# Mutations in a nanobody directed at an AhpD family alkylhydroperoxidase

The site on this actinomycete AhpD family alkylhydroperoxidase posed a mixed chemical problem. Its helices presented leucine, methionine and phenylalanine side chains, while acidic groups and exposed loop backbone lay alongside. A binder had to cover the nonpolar surface without leaving buried polar groups unpaired.

Target sequence: MATDHAHAGFDVPAGSDPLGRPVDGSLLGKFIGAAFDGCTSCQDAHLTILVQDAPTTARLVELACVGVQQAMGGLPANLTDLASSDPSSREFRLLVAAGLHEGNDVMWARCAEMAPVERRAAANTAADLLVGLMS

Starting nanobody (VHH) sequence: QVQLVESGGGMVQPGGSLRLSCAASGFTFRSFIMSWVRRAPGKGPEWVSYIYQGGKRKLYADSVKGRFTISRDNAKNTLYLQMNSLKPEDTALYYCARQNFLDNDDLYWGQGTQVTVSS

All structures and binding effects described here were computed predictions, not measurements. Residues were numbered sequentially along each chain, without an antibody numbering scheme. Each variant was made from, and compared with, the best design up to that point, called the reference.

1. With R30I, the predicted association of the binder with the target deteriorated sharply. In CDR1, Arg30 had formed a salt bridge with target Asp37 and a hydrogen bond to the backbone of target Ala8. An isoleucine side chain could supply neither, which probably explained why the variant could not be placed reliably on the target.

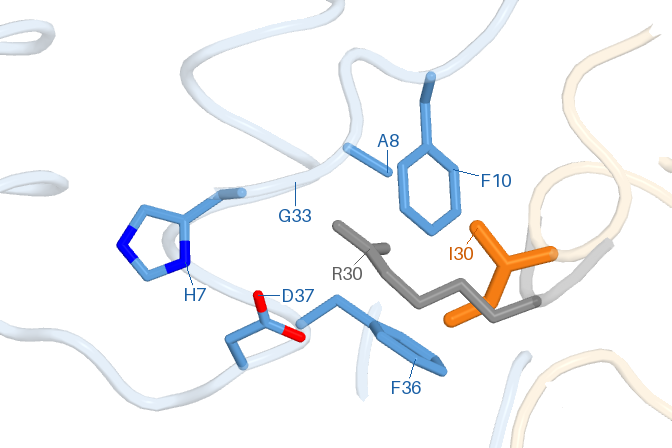
R30I beside target His7, Ala8, Phe10, Gly33, Phe36 and Asp37, with the old side chain in gray, the new one in orange and target residues in blue. Throughout, dashed lines are the polar contacts of just the one model drawn; the text counts only contacts that most of the models share.

2. With G55Y, the modelled binder appeared to bind about as tightly as before. Like the glycine it replaced in CDR2, the tyrosine only grazed target Ser135, so the added ring found little to pack against. Binder Arg30 gained packing on target Ala8, and binder Phe101 on target Leu130, without evident benefit. The mutation was not kept.

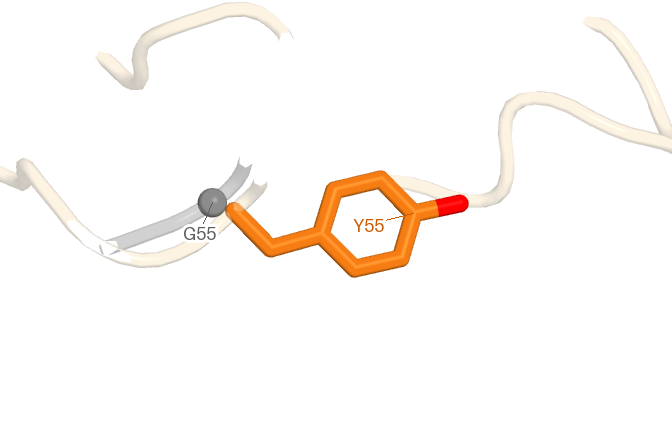
G55Y, with no target residue close enough to be drawn.

3. Q53L merited a look because it severely impaired predicted binding. Gln53 in CDR2 had rested against target Phe36 and Met134 and shared a backbone hydrogen bond with the latter. Although those nonpolar neighbours might have suited leucine, no dependable binding mode emerged. The polar tip or slimmer shape of glutamine may have mattered.

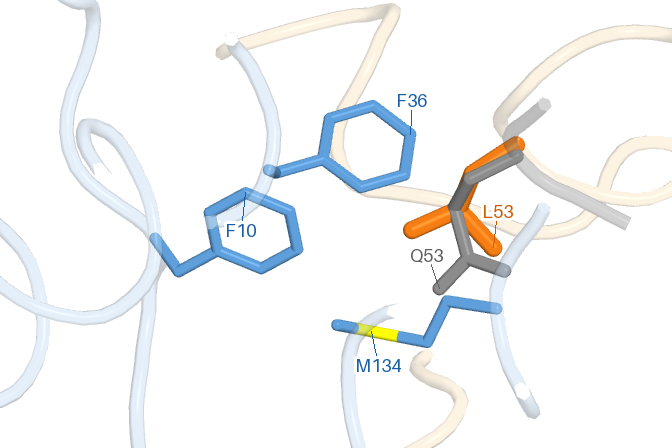
Q53L with target Phe10, Phe36 and Met134.

4. For F101V, the prediction in short was likely worse binding. The ring of Phe101 in CDR3 had lain against target Gly67, Leu133 and Met134, whereas the valine variant's position on the target was uncertain. Valine preserved the hydrophobic character but was probably too short to span this helical surface.

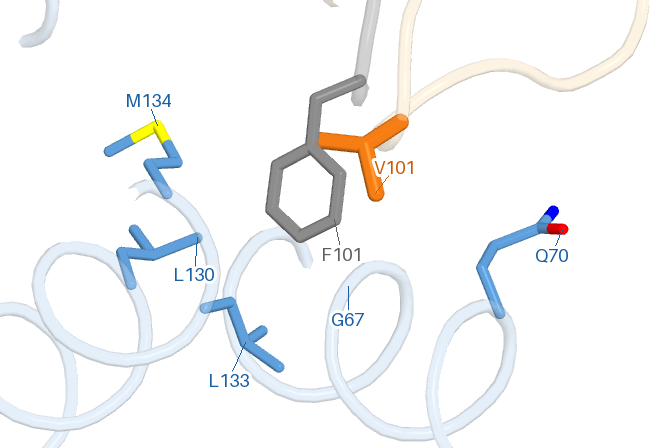
F101V with target Gly67, Gln70, Leu130, Leu133 and Met134.

5. Carrying R57V, the binder was expected to attach less firmly. Arg57 in CDR2 had hydrogen-bonded to the backbone of target Leu133, while its main chain paired with that of target Ser135. The variant gave no trustworthy complex, plausibly because valine lacked a long side chain able to donate a hydrogen bond.

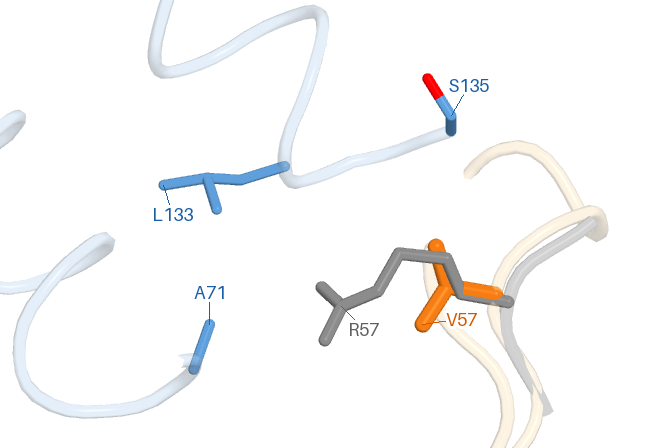
R57V with target Ala71, Leu133 and Ser135.

6. Next came R57F, which worsened computed binding greatly. Phenylalanine offered more bulk than valine, but no donor to replace the bond from binder Arg57 to target Leu133, and the binding mode was again unresolved. Together, the two substitutions suggested that nonpolar bulk could not stand in for arginine. The starting design remained the reference.

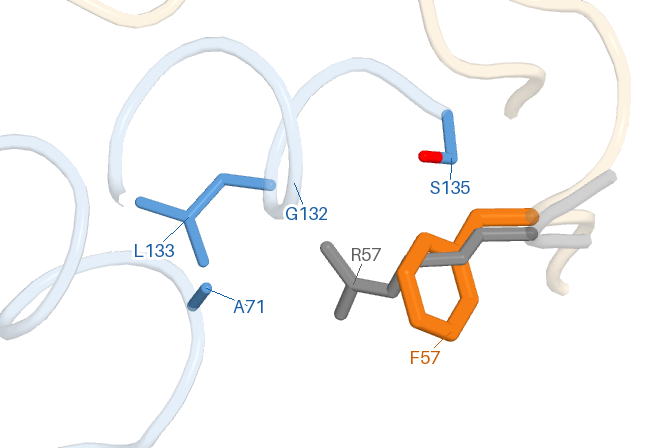
R57F with target Ala71, Gly132, Leu133 and Ser135.

7. With N104P, the modelled association with the target seemed to improve. Asn104 in CDR3 had scarcely reached target Gln70, whereas proline packed against it, and binder Phe101 gained contacts with target Gln70 and Ala71. The proline ring may have both supplied a packing surface and restrained the loop in a suitable shape. This variant became the reference.

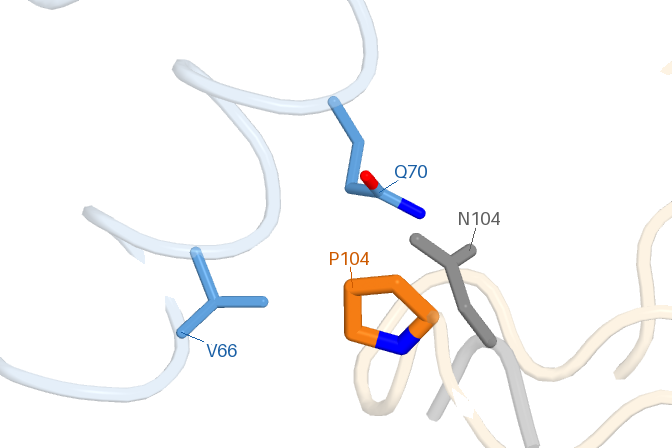
N104P with target Val66 and Gln70.

8. With Q53F, the binder was predicted to bind far less tightly. An aromatic ring replaced the glutamine that had contacted target Phe36 and Met134, and the complex could no longer be modelled with confidence. As with leucine, greater hydrophobicity did not appear to be what this position needed.

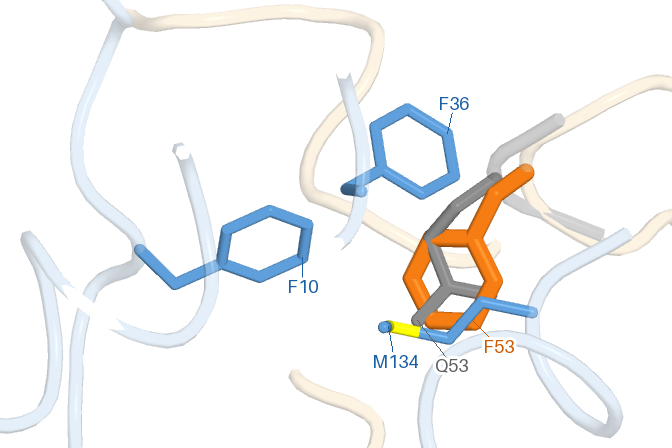
Q53F with target Phe10, Phe36 and Met134.

9. D103Y was of interest because it strongly impaired computed binding. Asp103 in CDR3 had packed against target Pro13, and no reliable placement was found for the tyrosine variant. The larger side chain may have crowded the target loop or altered the shape of CDR3, but the original contact alone did not explain so large an effect.

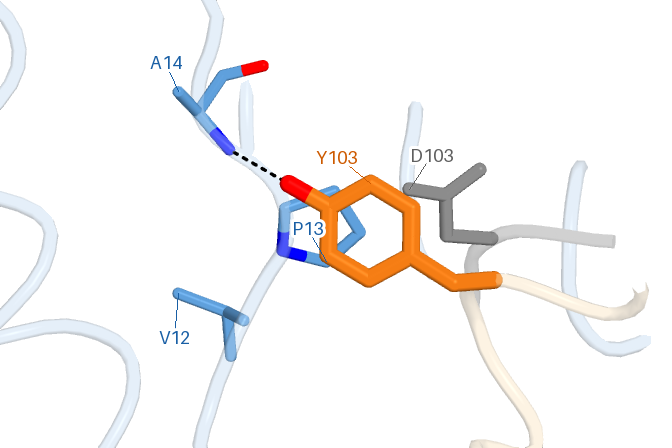
D103Y with target Val12, Pro13 and Ala14.

10. In brief, the prediction for G54L was weaker binding. Leucine kept the backbone hydrogen bond that Gly54 in CDR2 had made to target Met134 and added packing on target Phe36 and Ser135. In CDR1, Arg30 and Ser31 gained hydrogen bonds to the target backbone at Gly33 and Asp11, respectively. However, binder Thr28 lost its bond to target Gly9, and Arg30 its packing on target Phe10. Accommodating the leucine may have shifted the binder into a poorer overall fit.

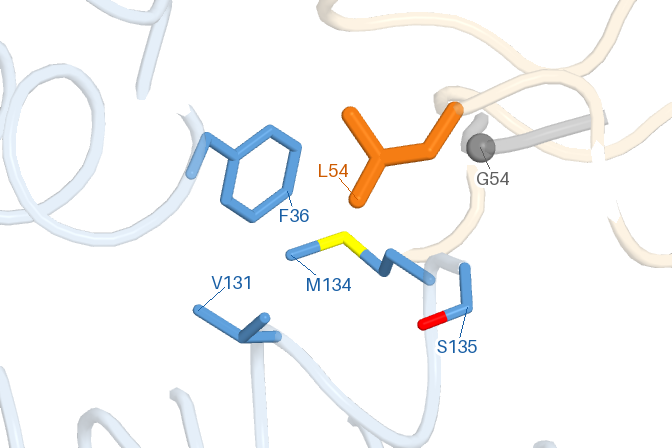
G54L with target Phe36, Val131, Met134 and Ser135.

11. Carrying F101M, the binder was expected to attach more firmly. Methionine retained the phenylalanine's contacts with target Gly67, Leu133 and Met134 but gave up those with Gln70 and Ala71, so wider contact was not the explanation. Taken with the valine result, this suggested that the position needed reach, and that a flexible chain fitted more comfortably than a rigid ring. F101M joined N104P in the reference.

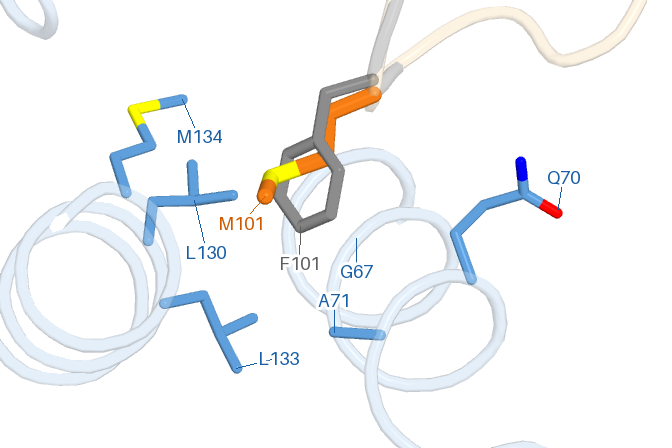
F101M with target Gly67, Gln70, Ala71, Leu130, Leu133 and Met134.

12. Next came S31G, which improved predicted binding. Ser31 in CDR1 had packed against target Phe10, which glycine only brushed. Elsewhere, binder Thr28 gained packing on target Ala8 and binder Asn100 gained a hydrogen bond to the backbone of target Asp11, while binder Leu102 lost its packing on target Pro13. Removing the side chain may have let the neighbouring loops settle more favorably. The mutation was carried forward.

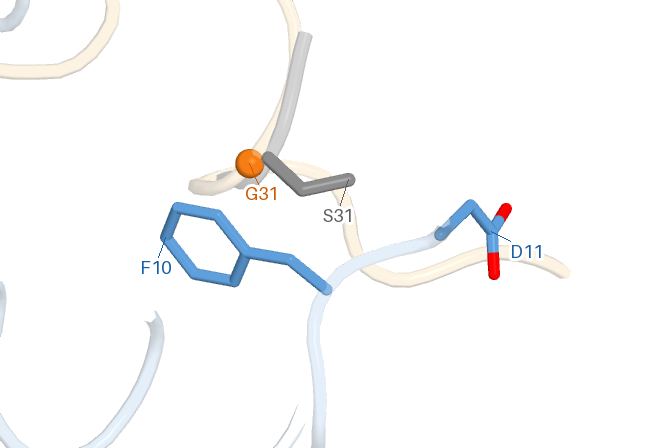
S31G with target Phe10 and Asp11.

13. With L102S, the computed association deteriorated sharply. Leu102 in CDR3 had made a hydrophobic contact with target Leu63, and the serine variant had no well-defined binding mode. A small hydroxyl-bearing side chain was probably unable to cover this nonpolar patch.

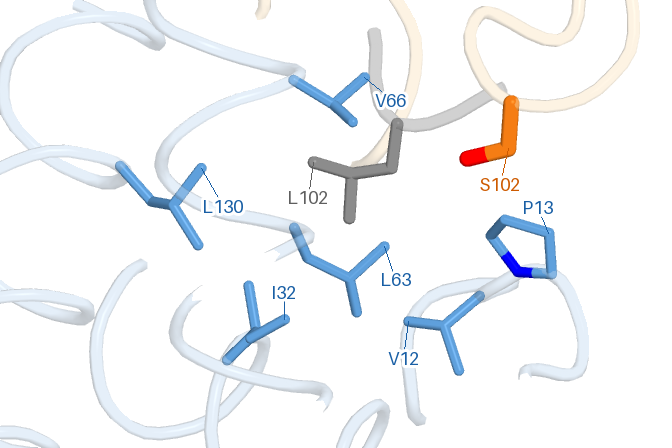
L102S laid onto the reference's pose, with target Val12, Pro13, Ile32, Leu63, Val66 and Leu130.

14. With R30G, the modelled binder appeared to bind far less tightly. In the reference, binder Arg30 lay against target Phe10 and Phe36, besides bonding to the Ala8 backbone and pairing with Asp37. Glycine removed the whole side chain and left the placement of the binder in doubt. Since isoleucine had also fared badly, the position seemed to depend on arginine's combination of length, charge and hydrogen bonding.

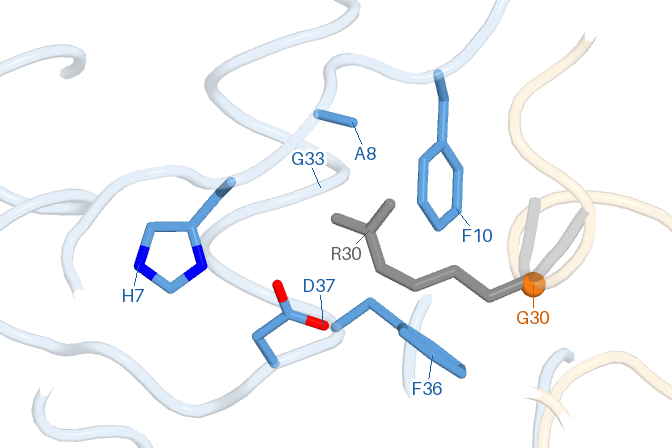
R30G laid onto the reference's pose, with target His7, Ala8, Phe10, Gly33, Phe36 and Asp37.

15. L102Y merited a look because it hardly moved predicted binding. Where leucine had packed on target Leu63, tyrosine also reached target Pro13, Val66, Gly67 and Leu130. Losses along CDR3 may have offset this gain: Asn100 no longer bonded to target Asp11, Met101 came away from target Gly67, and Asp103 from target Pro13. The position thus tolerated a large aromatic residue, but the reference kept leucine.

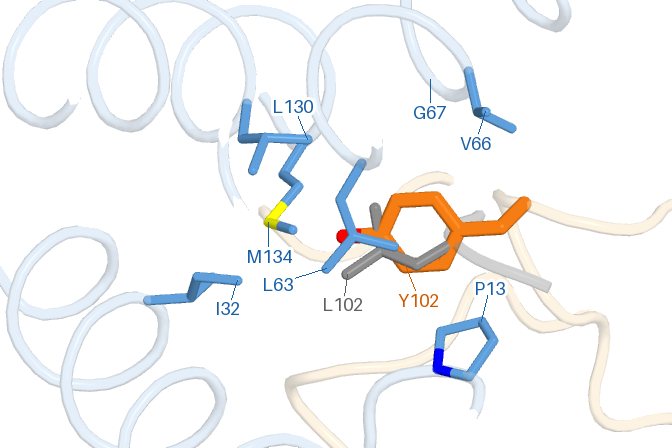
L102Y with target Pro13, Ile32, Leu63, Val66, Gly67, Leu130 and Met134.

16. For F32K, the prediction in short was likely no change. Phe32 in CDR1 had packed against target Asp11, and lysine formed a salt bridge with it instead. Binder Asp106, however, now lay close to the same target carboxylate. Repulsion between these like charges, along with the lost packing, may have cancelled the benefit. The mutation was not kept.

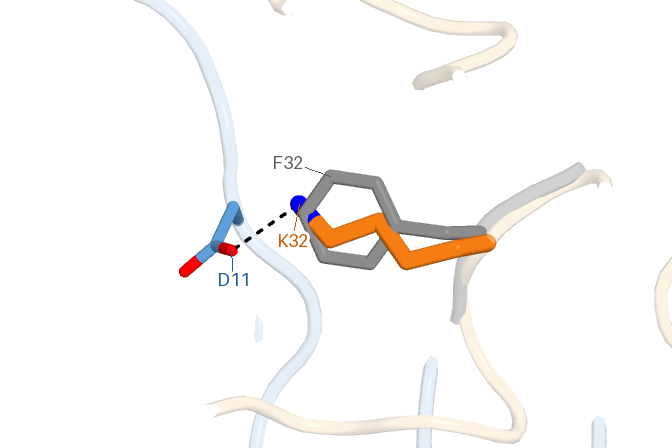
F32K with target Asp11.

17. Carrying Q53L, now on the updated reference, the binder was expected to attach much less firmly. This time the complex could be modelled. Leucine kept the packing on target Phe36 and Met134 and the backbone bond to Met134, and it also reached target Phe10, while binder Gly55 gained a backbone bond to target Ser135. These contacts did not explain the decline, although it agreed with both earlier results at this position. Glutamine was retained.

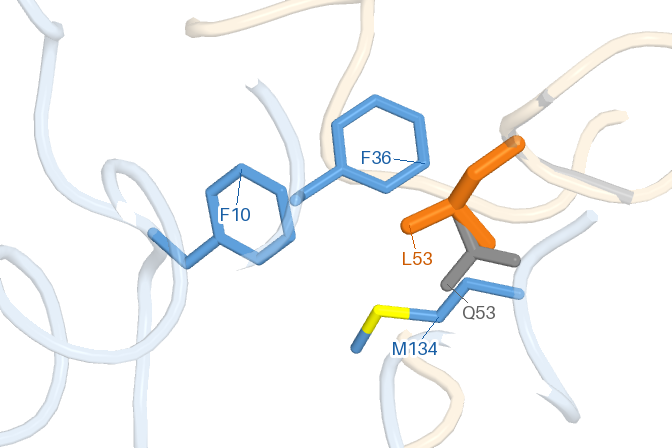
Q53L with target Phe10, Phe36 and Met134.

The best design overall carried S31G/F101M/N104P. Its interface was modelled with confidence, and its predicted binding was far better than that of the starting nanobody.

Final sequence: QVQLVESGGGMVQPGGSLRLSCAASGFTFRGFIMSWVRRAPGKGPEWVSYIYQGGKRKLYADSVKGRFTISRDNAKNTLYLQMNSLKPEDTALYYCARQNMLDPDDLYWGQGTQVTVSS

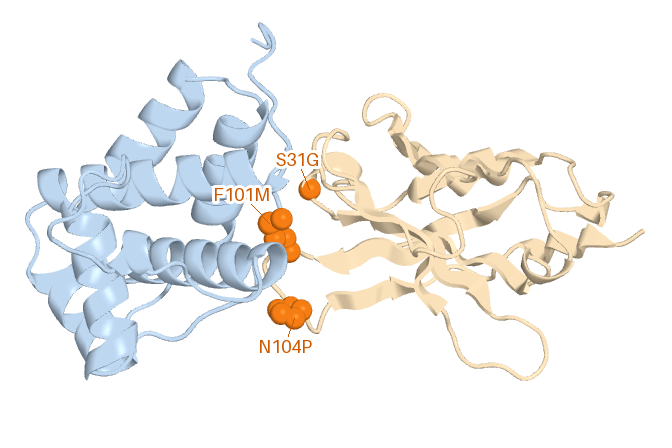
The whole final complex, with the target in pale blue, the binder in pale orange and the side chains that differ from the start as orange spheres.

Against this target, the predictions favored polar anchors in CDR1 and CDR2. Binder Arg30 paired with target Asp37 while lying against its aromatic neighbours, binder Gln53 sat against target Phe36 and Met134, and binder Arg57 bonded to the target backbone at Leu133 and Ser135. Beside these anchors, glycine was preferred to serine at binder position 31 and to leucine at 54. In CDR3, the predictions favored mostly nonpolar packing on the target helices: a long, flexible methionine at 101 against target Gly67, Leu133 and Met134, a sizeable residue such as leucine or tyrosine at 102 against target Leu63, and proline at 104 against target Gln70.

The predictions argued against replacing binder Arg30, Gln53 or Arg57 with hydrophobic residues, shortening the side chains at 30, 101 or 102, or exchanging Asp103 for a bulky tyrosine. Lysine at 32 and tyrosine at 55 were tolerated without benefit. Added contacts alone were a poor guide to predicted binding, so a mutation was best judged by the fit of the whole interface.